# Substitutions in a nanobody directed at a DUF1488 family protein

Target, a DUF1488 family protein from Chromatiales (possibly a single domain): MAHSDFTFPPAETDDTKQKLIIFDAIKDGNTTVCNLAYALIDEHYEGEYSDPLFAFMQVRTEVEGIAARLIEQGRFEDDGSIVITEADIKA

Starting binder, a 116-residue nanobody: EVQLVESGGGLVQAGGSLRLSCAASGSISNLRLIGWYRQAPGKQRVVVASITSGGTIDYSNSVKGRFTISRDNAKNTVYLQMNSLKPEDTAVYYCWLHTYDRFAYWGQGTQVTVSS

The two are predicted to dock like this:
Amino acid sequence: MAHSDFTFPPAETDDTKQKLIIFDAIKDGNTTVCNLAYALIDEHYEGEYSDPLFAFMQVRTEVEGIAARLIEQGRFEDDGSIVITEADIKA
Amino acid sequence: EVQLVESGGGLVQAGGSLRLSCAASGSISNLRLIGWYRQAPGKQRVVVASITSGGTIDYSNSVKGRFTISRDNAKNTVYLQMNSLKPEDTAVYYCWLHTYDRFAYWGQGTQVTVSS
């Protein structure tokens, strides 16, 4: 697949206890829940931001591309979600 | 349900100012974050400013020091004061809102054009 046929609704949120950003990826009517740790935003993307959701929004297009790649690779967790890792950002 | 309506856009010369308003209709329970993004023709959208339910404010580096976001909770209204405007600020500006239960709302946008 040469191009993303994913849709990413702008309905991001976070889990402040687990320090995760949570967003959805939709392909062919299927929704996959995607997770990104706050620390990965802070370590690998520029900017000084107080709020992790705002910080994610600065880089969401890049992160959405990573999520699409992981889904196409079948990199699902046991619950059907994906979790973006440091290695995924550096690839 | 929540509806967001932006106003205050227009044409202004570089160095000028505009004040955008975003009025929210309905009751906003569970507000997580409200703010402004902009999209120029052929460009991806960029979030420029936000304010959380707890009052934490963030700005993108491109607007920090020039734009000020504020909120009037009694009127369910958020404002963006835009000073020292530059041609690169030309875009459609959208108000957007996120809740803790993962709902997002945005308005129809208001055009801002900054001429040199």

The target site combined a helical face (Leu53, Phe54, Met57, Gln58, Arg60, Thr61), strand residues (including Thr13, Asp14, Ile22 and Asp24) and loops spanning Pro10 to Glu12 and Glu48 to Asp51. Numbering is sequential along each chain, rather than by an antibody scheme.

All structures and binding effects were computed, and none was tested experimentally. Each substitution was made in the binder and compared with the baseline, the best design up to that point.

## Trial 1: T52Y

Binder Thr52, in CDR2, packed against target Asp51. With T52Y, the complex was predicted to be far less stable, and the baseline was kept. No reliable pose emerged, possibly because an aromatic ring was too large to sit beside this loop.

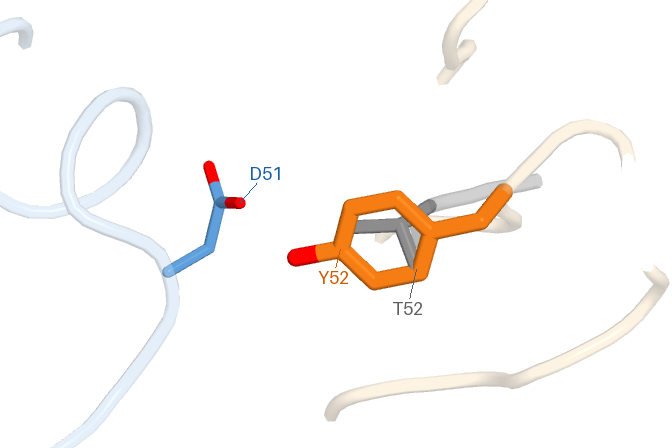
T52Y near target Asp51, with the old side chain gray, the new one orange and target residues blue. Only one of the repeated predictions is pictured each time, with dashes for its possible hydrogen bonds; the discussion ignores those that don't recur across predictions.

## Trial 2: S50F

Binder Ser50, also in CDR2, lay against target Phe54. S50F was a large predicted loss for binding and was discarded. The variant could not be placed with confidence, suggesting that there was no room for a second ring here.

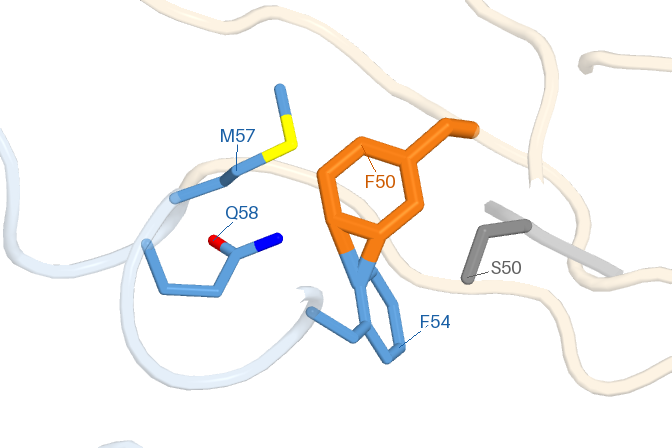
S50F with target Phe54, Met57 and Gln58.

## Trial 3: A104G

Binder Ala104, in CDR3, rested on target Ala11. The model suggested that A104G hindered recognition of the target, so alanine stayed. Glycine made no persistent contact; losing the methyl group probably removed a small hydrophobic contribution and may have loosened the loop.

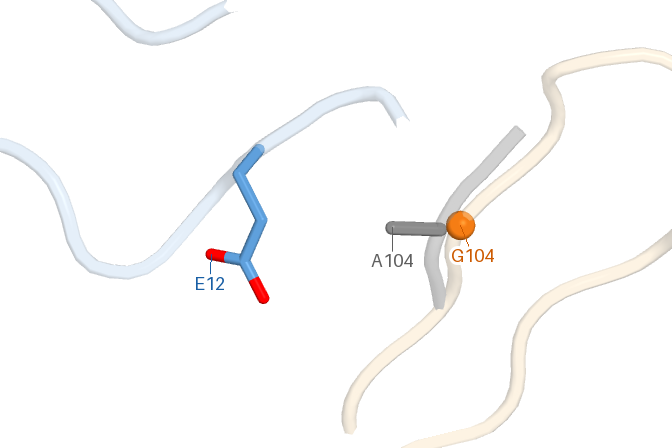
A104G near target Glu12, with the old binder laid onto the new pose.

## Trial 4: T52I

This substitution replaced binder Thr52, the neighbor of target Asp51, with another β-branched residue. For predicted binding, T52I was very harmful and was rejected. As with tyrosine, the pose was uncertain, so the position may have required threonine's small size, its hydroxyl or both.

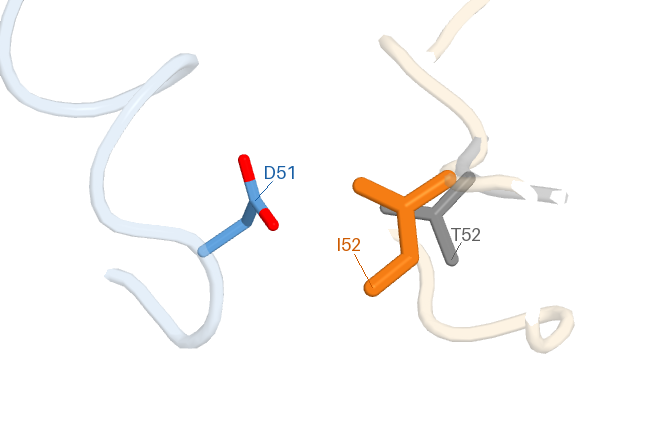
T52I near target Asp51, with the variant laid onto the baseline pose.

## Trial 5: R102T

Binder Arg102, in CDR3, packed on target Thr13 and formed a salt bridge with target Asp24. Per the model, R102T probably lowered affinity, and it was not adopted. No dependable pose was found, but a short, neutral threonine could not have reproduced the salt bridge.

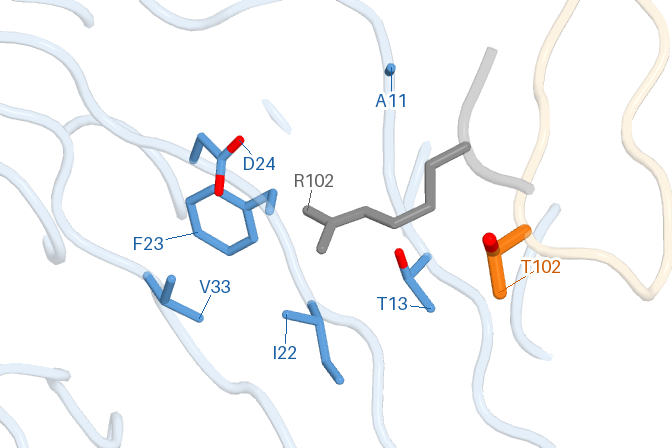
R102T with target residues including Thr13, Ile22 and Asp24.

## Trial 6: S50V

Valine was tried in place of binder Ser50, opposite target Phe54. With S50V, the complex was expected to be much less stable, so serine remained. The binding geometry was unresolved. Even a modest, branched hydrophobic group appeared unsuitable, despite the aromatic neighbor.

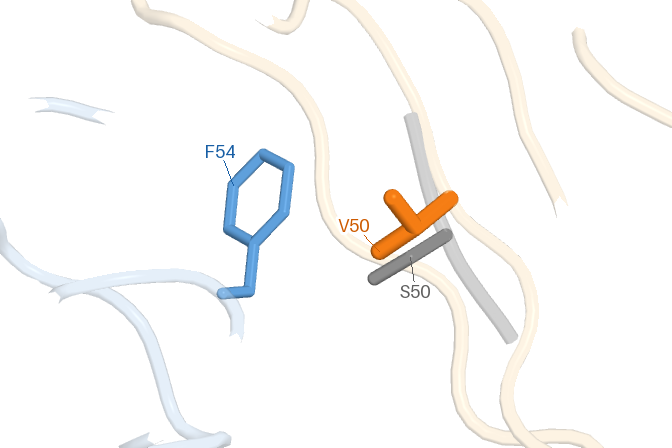
S50V beside target Phe54.

## Trial 7: S50W

Tryptophan next replaced binder Ser50 at its contact with target Phe54. S50W was a large computed loss for binding and was set aside. It too lacked a credible pose. Every replacement here had added bulk and removed the hydroxyl, so crowding was a plausible cause but could not be separated from polarity.

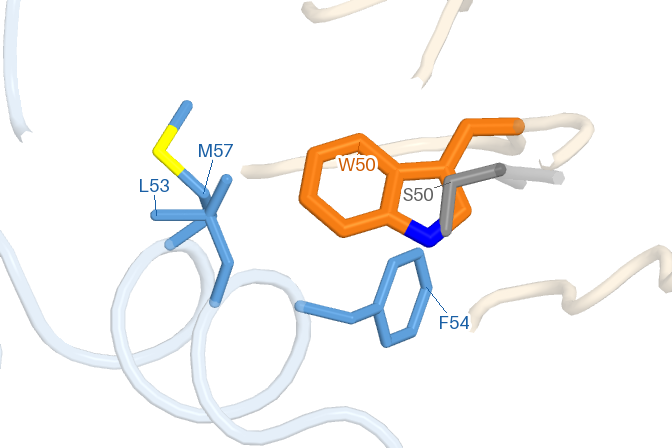
S50W with target Leu53, Phe54 and Met57.

## Trial 8: R32K

Binder Arg32, in CDR1, formed salt bridges with target Asp14 and Asp51 and packed on target Leu53. The model suggested that R32K greatly hindered recognition, and the baseline stood. No trustworthy pose resulted although the charge was preserved. Arginine's longer reach and broad guanidinium group may have been needed to engage both aspartates.

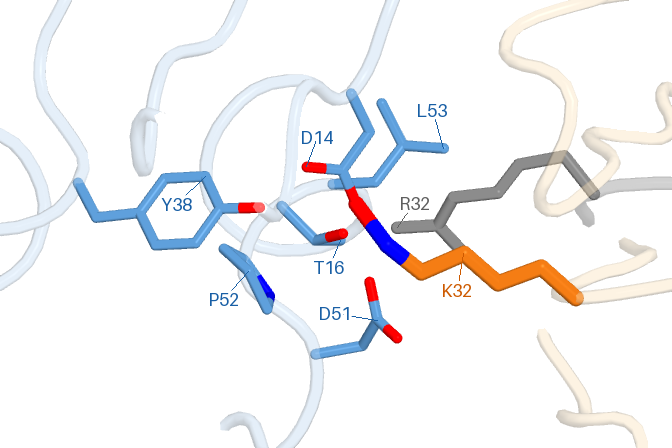
R32K with target residues including Asp14, Asp51 and Leu53.

## Trial 9: D58I

Binder Asp58, in CDR2, packed on target Tyr49, Ser50 and Phe54 and hydrogen-bonded to the backbone of target Ser50 and Asp51. In the predictions, D58I was very harmful to binding and was dropped. The variant had no well-defined pose. Isoleucine presumably put nonpolar bulk against backbone groups that needed a hydrogen-bond partner.

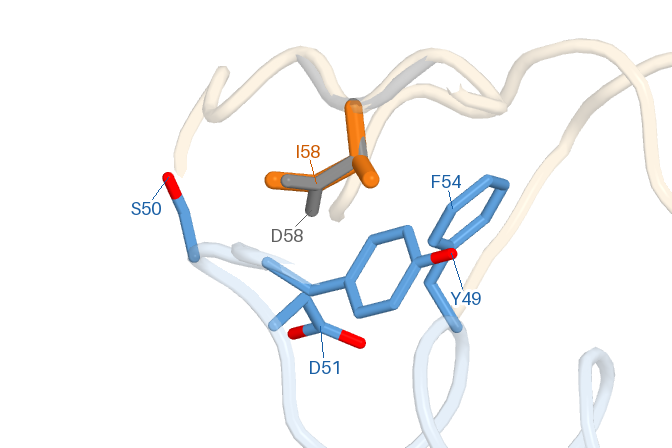
D58I with target Tyr49, Ser50, Asp51 and Phe54, the variant laid onto the baseline pose.

## Trial 10: R32L

Leucine replaced binder Arg32, which bridged target Asp14 and Asp51 and touched Leu53. Per the model, R32L probably lowered affinity sharply, so arginine was retained. The placement was again unreliable. Together with the lysine result, this implied that neither hydrophobic packing nor charge alone could stand in for arginine.

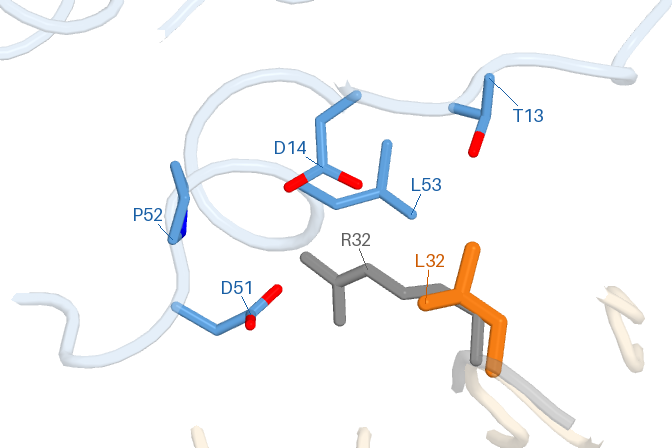
R32L with target residues including Asp14, Asp51 and Leu53, the variant laid onto the baseline pose.

## Trial 11: H98Y

Binder His98, in CDR3, hydrogen-bonded to the backbone of target Pro10 and Glu12 and packed on target Glu12, Leu53 and Met57. With H98Y, the complex was predicted to be less stable, and histidine stayed. No convincing pose was obtained; the longer tyrosine probably could not match the imidazole's fit and hydrogen bonding.

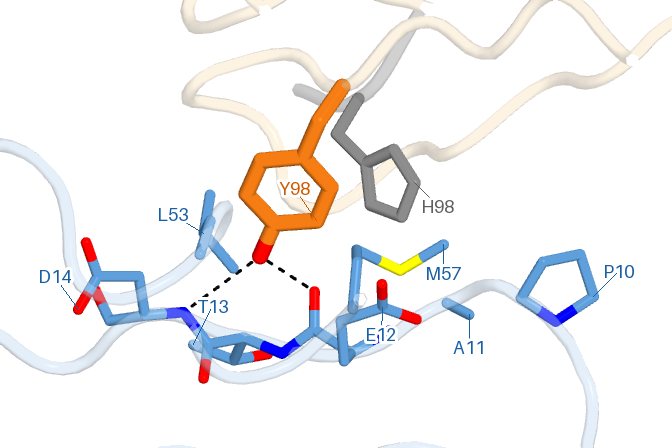
H98Y with target residues including Pro10, Glu12, Leu53 and Met57.

## Trial 12: L33E

Binder Leu33, in CDR1, packed on target Leu53. L33E was roughly binding-neutral in the model and did not replace the baseline. Glutamate kept that contact, perhaps through its methylene groups. Both it and binder Asp58 now lay near the like charge of target Asp51, without an evident net penalty.

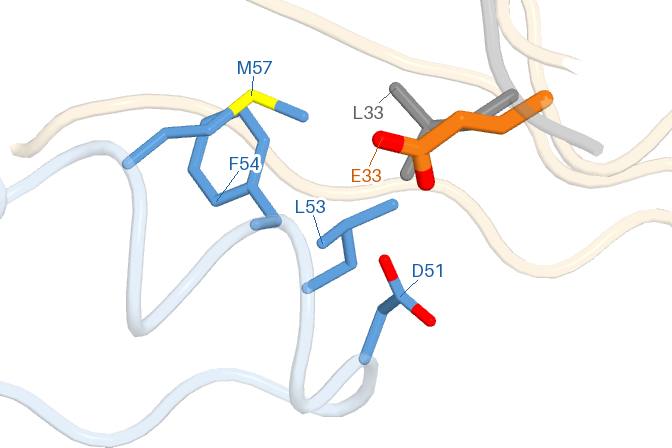
L33E with target Asp51, Leu53, Phe54 and Met57.

## Trial 13: D58Y

Tyrosine replaced binder Asp58, which contacted target Phe54 and the loop from Tyr49 to Asp51. The model suggested that D58Y severely hindered recognition, and it was discarded. The pose was indeterminate. The ring probably crowded the loop while forfeiting aspartate's backbone hydrogen bonds.

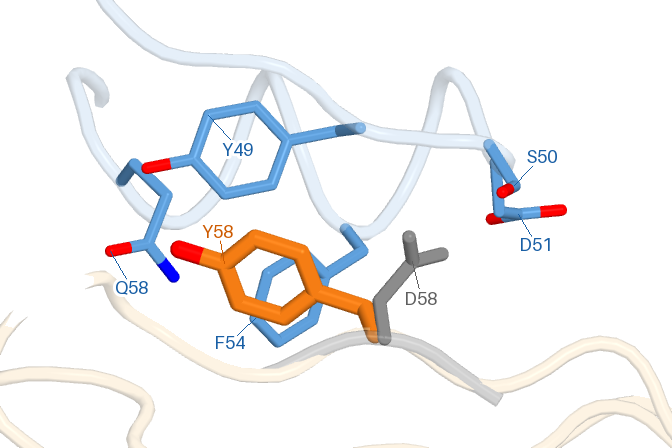
D58Y with target residues including Tyr49, Ser50, Asp51 and Phe54, the variant laid onto the baseline pose.

## Trial 14: F103V

Binder Phe103, in CDR3, had no consistent contact with the target. For predicted binding, F103V was beneficial, and the variant became the baseline. Valine only grazed target Ala11, but binder Arg102 now packed on that residue, and binder Arg45 no longer lay close to the like-charged target Arg60. The effect may therefore have been indirect, with the smaller side chain letting CDR3 settle differently.

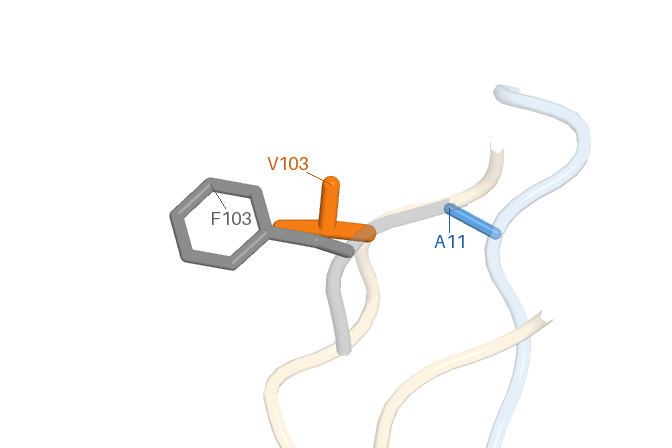
F103V near target Ala11.

## Trial 15: W96F

Binder Trp96, at the base of CDR3, packed on target Met57. Per the model, W96F probably boosted affinity, making F103V+W96F the baseline. Phenylalanine preserved the Met57 contact. Binder Gln44 gained a hydrogen bond to target Thr61 and binder Thr99 a backbone hydrogen bond to target Thr13, while binder Arg102 lost its contact with target Ala11. The smaller ring may have allowed a closer fit on either side.

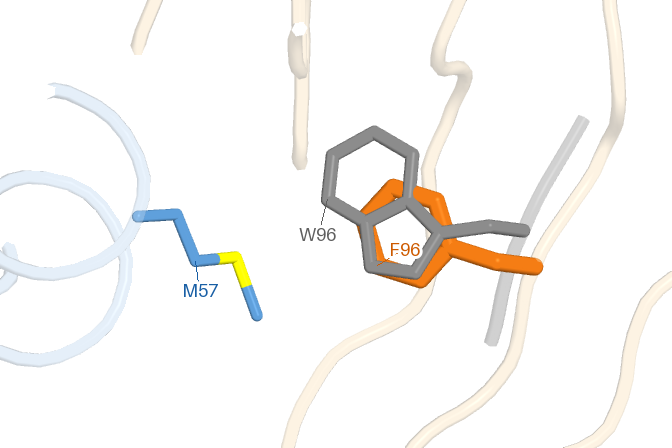
W96F beside target Met57.

## Trial 16: D58N

In this baseline, binder Asp58 still packed on target Tyr49, Ser50 and Phe54 and bonded to the backbone of target Ser50 and Asp51. With D58N, the complex was predicted to be about as stable as before, and aspartate was kept. Asparagine packed on Tyr49 and Phe54 and hydrogen-bonded to target Ser50, including its backbone. The bond to Asp51 and the packing of binder Thr56 on target Ser50 were lost. Compact shape and hydrogen bonding thus seemed more important than negative charge.

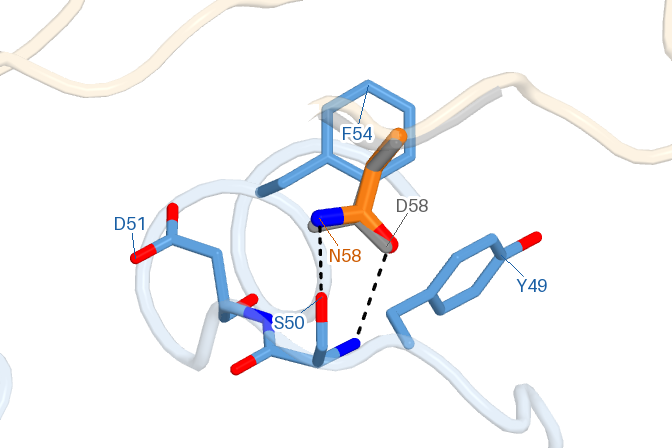
D58N with target Tyr49, Ser50, Asp51 and Phe54.

## Trial 17: D58Y

Tyrosine was tried again, now on F103V+W96F, where binder Asp58 held the same target loop and Phe54. D58Y was a large predicted loss for binding and was rejected. Once more no reliable pose emerged, suggesting that the CDR3 changes had not made this position more accommodating.

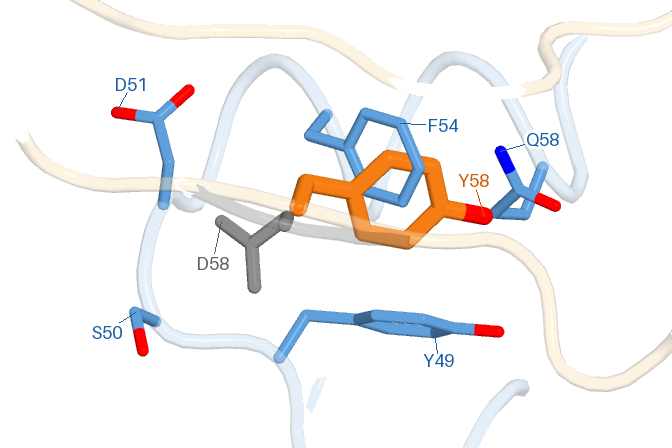
D58Y with target residues including Tyr49, Ser50, Asp51 and Phe54, the variant laid onto the F103V+W96F pose.

## Trial 18: D58G

Glycine removed the side chain with which binder Asp58 engaged target Phe54 and the neighboring loop. The model suggested that D58G hindered recognition, so the baseline was unchanged. Only a marginal Phe54 contact remained, and binder Thr56 lost its packing on target Ser50. The penalty was milder than with isoleucine or tyrosine, perhaps because glycine lost the hydrogen bonds without adding bulk.

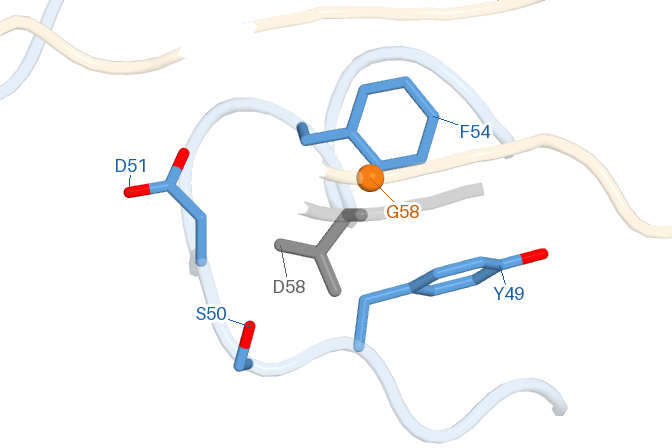
D58G with target Tyr49, Ser50, Asp51 and Phe54.

## Trial 19: H98S

Binder His98 now packed on target Ala11, Glu12 and Met57 and hydrogen-bonded to the Glu12 backbone. For computed binding, H98S was harmful and was not adopted. Serine merely brushed target Leu53. Binder Thr99 lost its bond to target Thr13, and binder Val47 exchanged its backbone hydrogen bond to target Gln58 for packing. Serine appeared too short for a space where tyrosine had probably been too long.

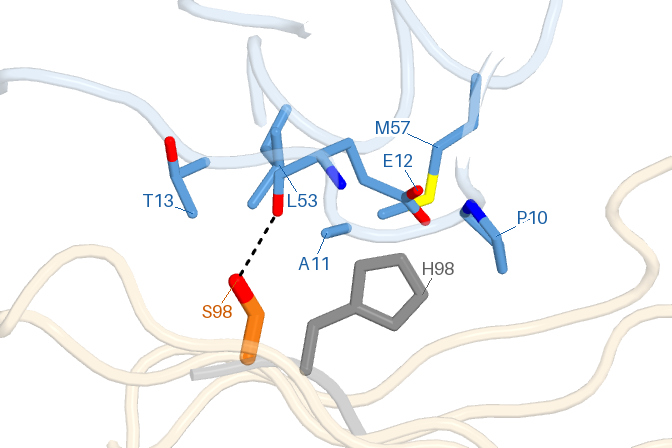
H98S with target residues including Ala11, Glu12, Leu53 and Met57.

## Final design and target preferences

The best design carried F103V+W96F. It was predicted to bind far better than the starting nanobody, with moderate confidence in the modeled interface.

Final sequence: EVQLVESGGGLVQAGGSLRLSCAASGSISNLRLIGWYRQAPGKQRVVVASITSGGTIDYSNSVKGRFTISRDNAKNTVYLQMNSLKPEDTAVYYCFLHTYDRVAYWGQGTQVTVSS

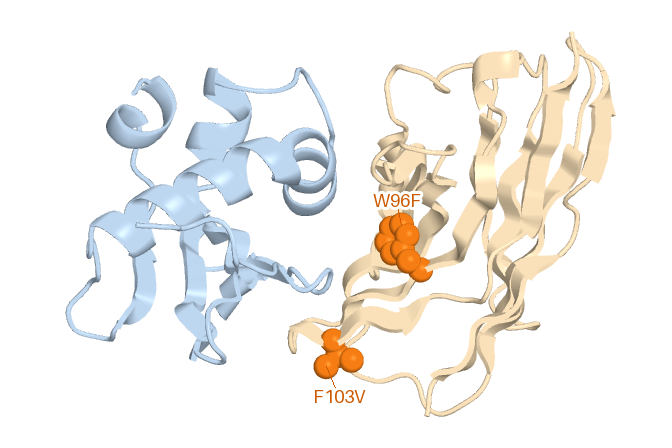
The final complex, with the target pale blue, the binder pale orange and the side chains that differ from the start as orange spheres.

The predictions favored arginine at binder positions 32 and 102, the first pairing with target Asp14 and Asp51 and the second with target Asp24. The target loop around Ser50 suited a compact hydrogen-bonding residue, aspartate or asparagine, at binder position 58. Nearby, small hydroxyl-bearing residues were preferred: binder Ser50 opposite target Phe54, and binder Thr52 against target Asp51.

In CDR3, the predictions favored phenylalanine over tryptophan at position 96 against target Met57, histidine at 98 for the target Glu12 backbone, valine over phenylalanine at 103, and alanine over glycine at 104 against target Ala11. Binder position 33 tolerated leucine or glutamate. Framework residues Gln44, Val47 and Trp106 also contacted the target but were not varied, and binder Arg45 again lay near target Arg60 in the final model.

The changes to avoid, by these predictions, were larger or more hydrophobic side chains at binder positions 50, 52 and 58, replacement of Arg32 (even by lysine) or Arg102, tyrosine at 98, and truncation at 58, 98 or 104.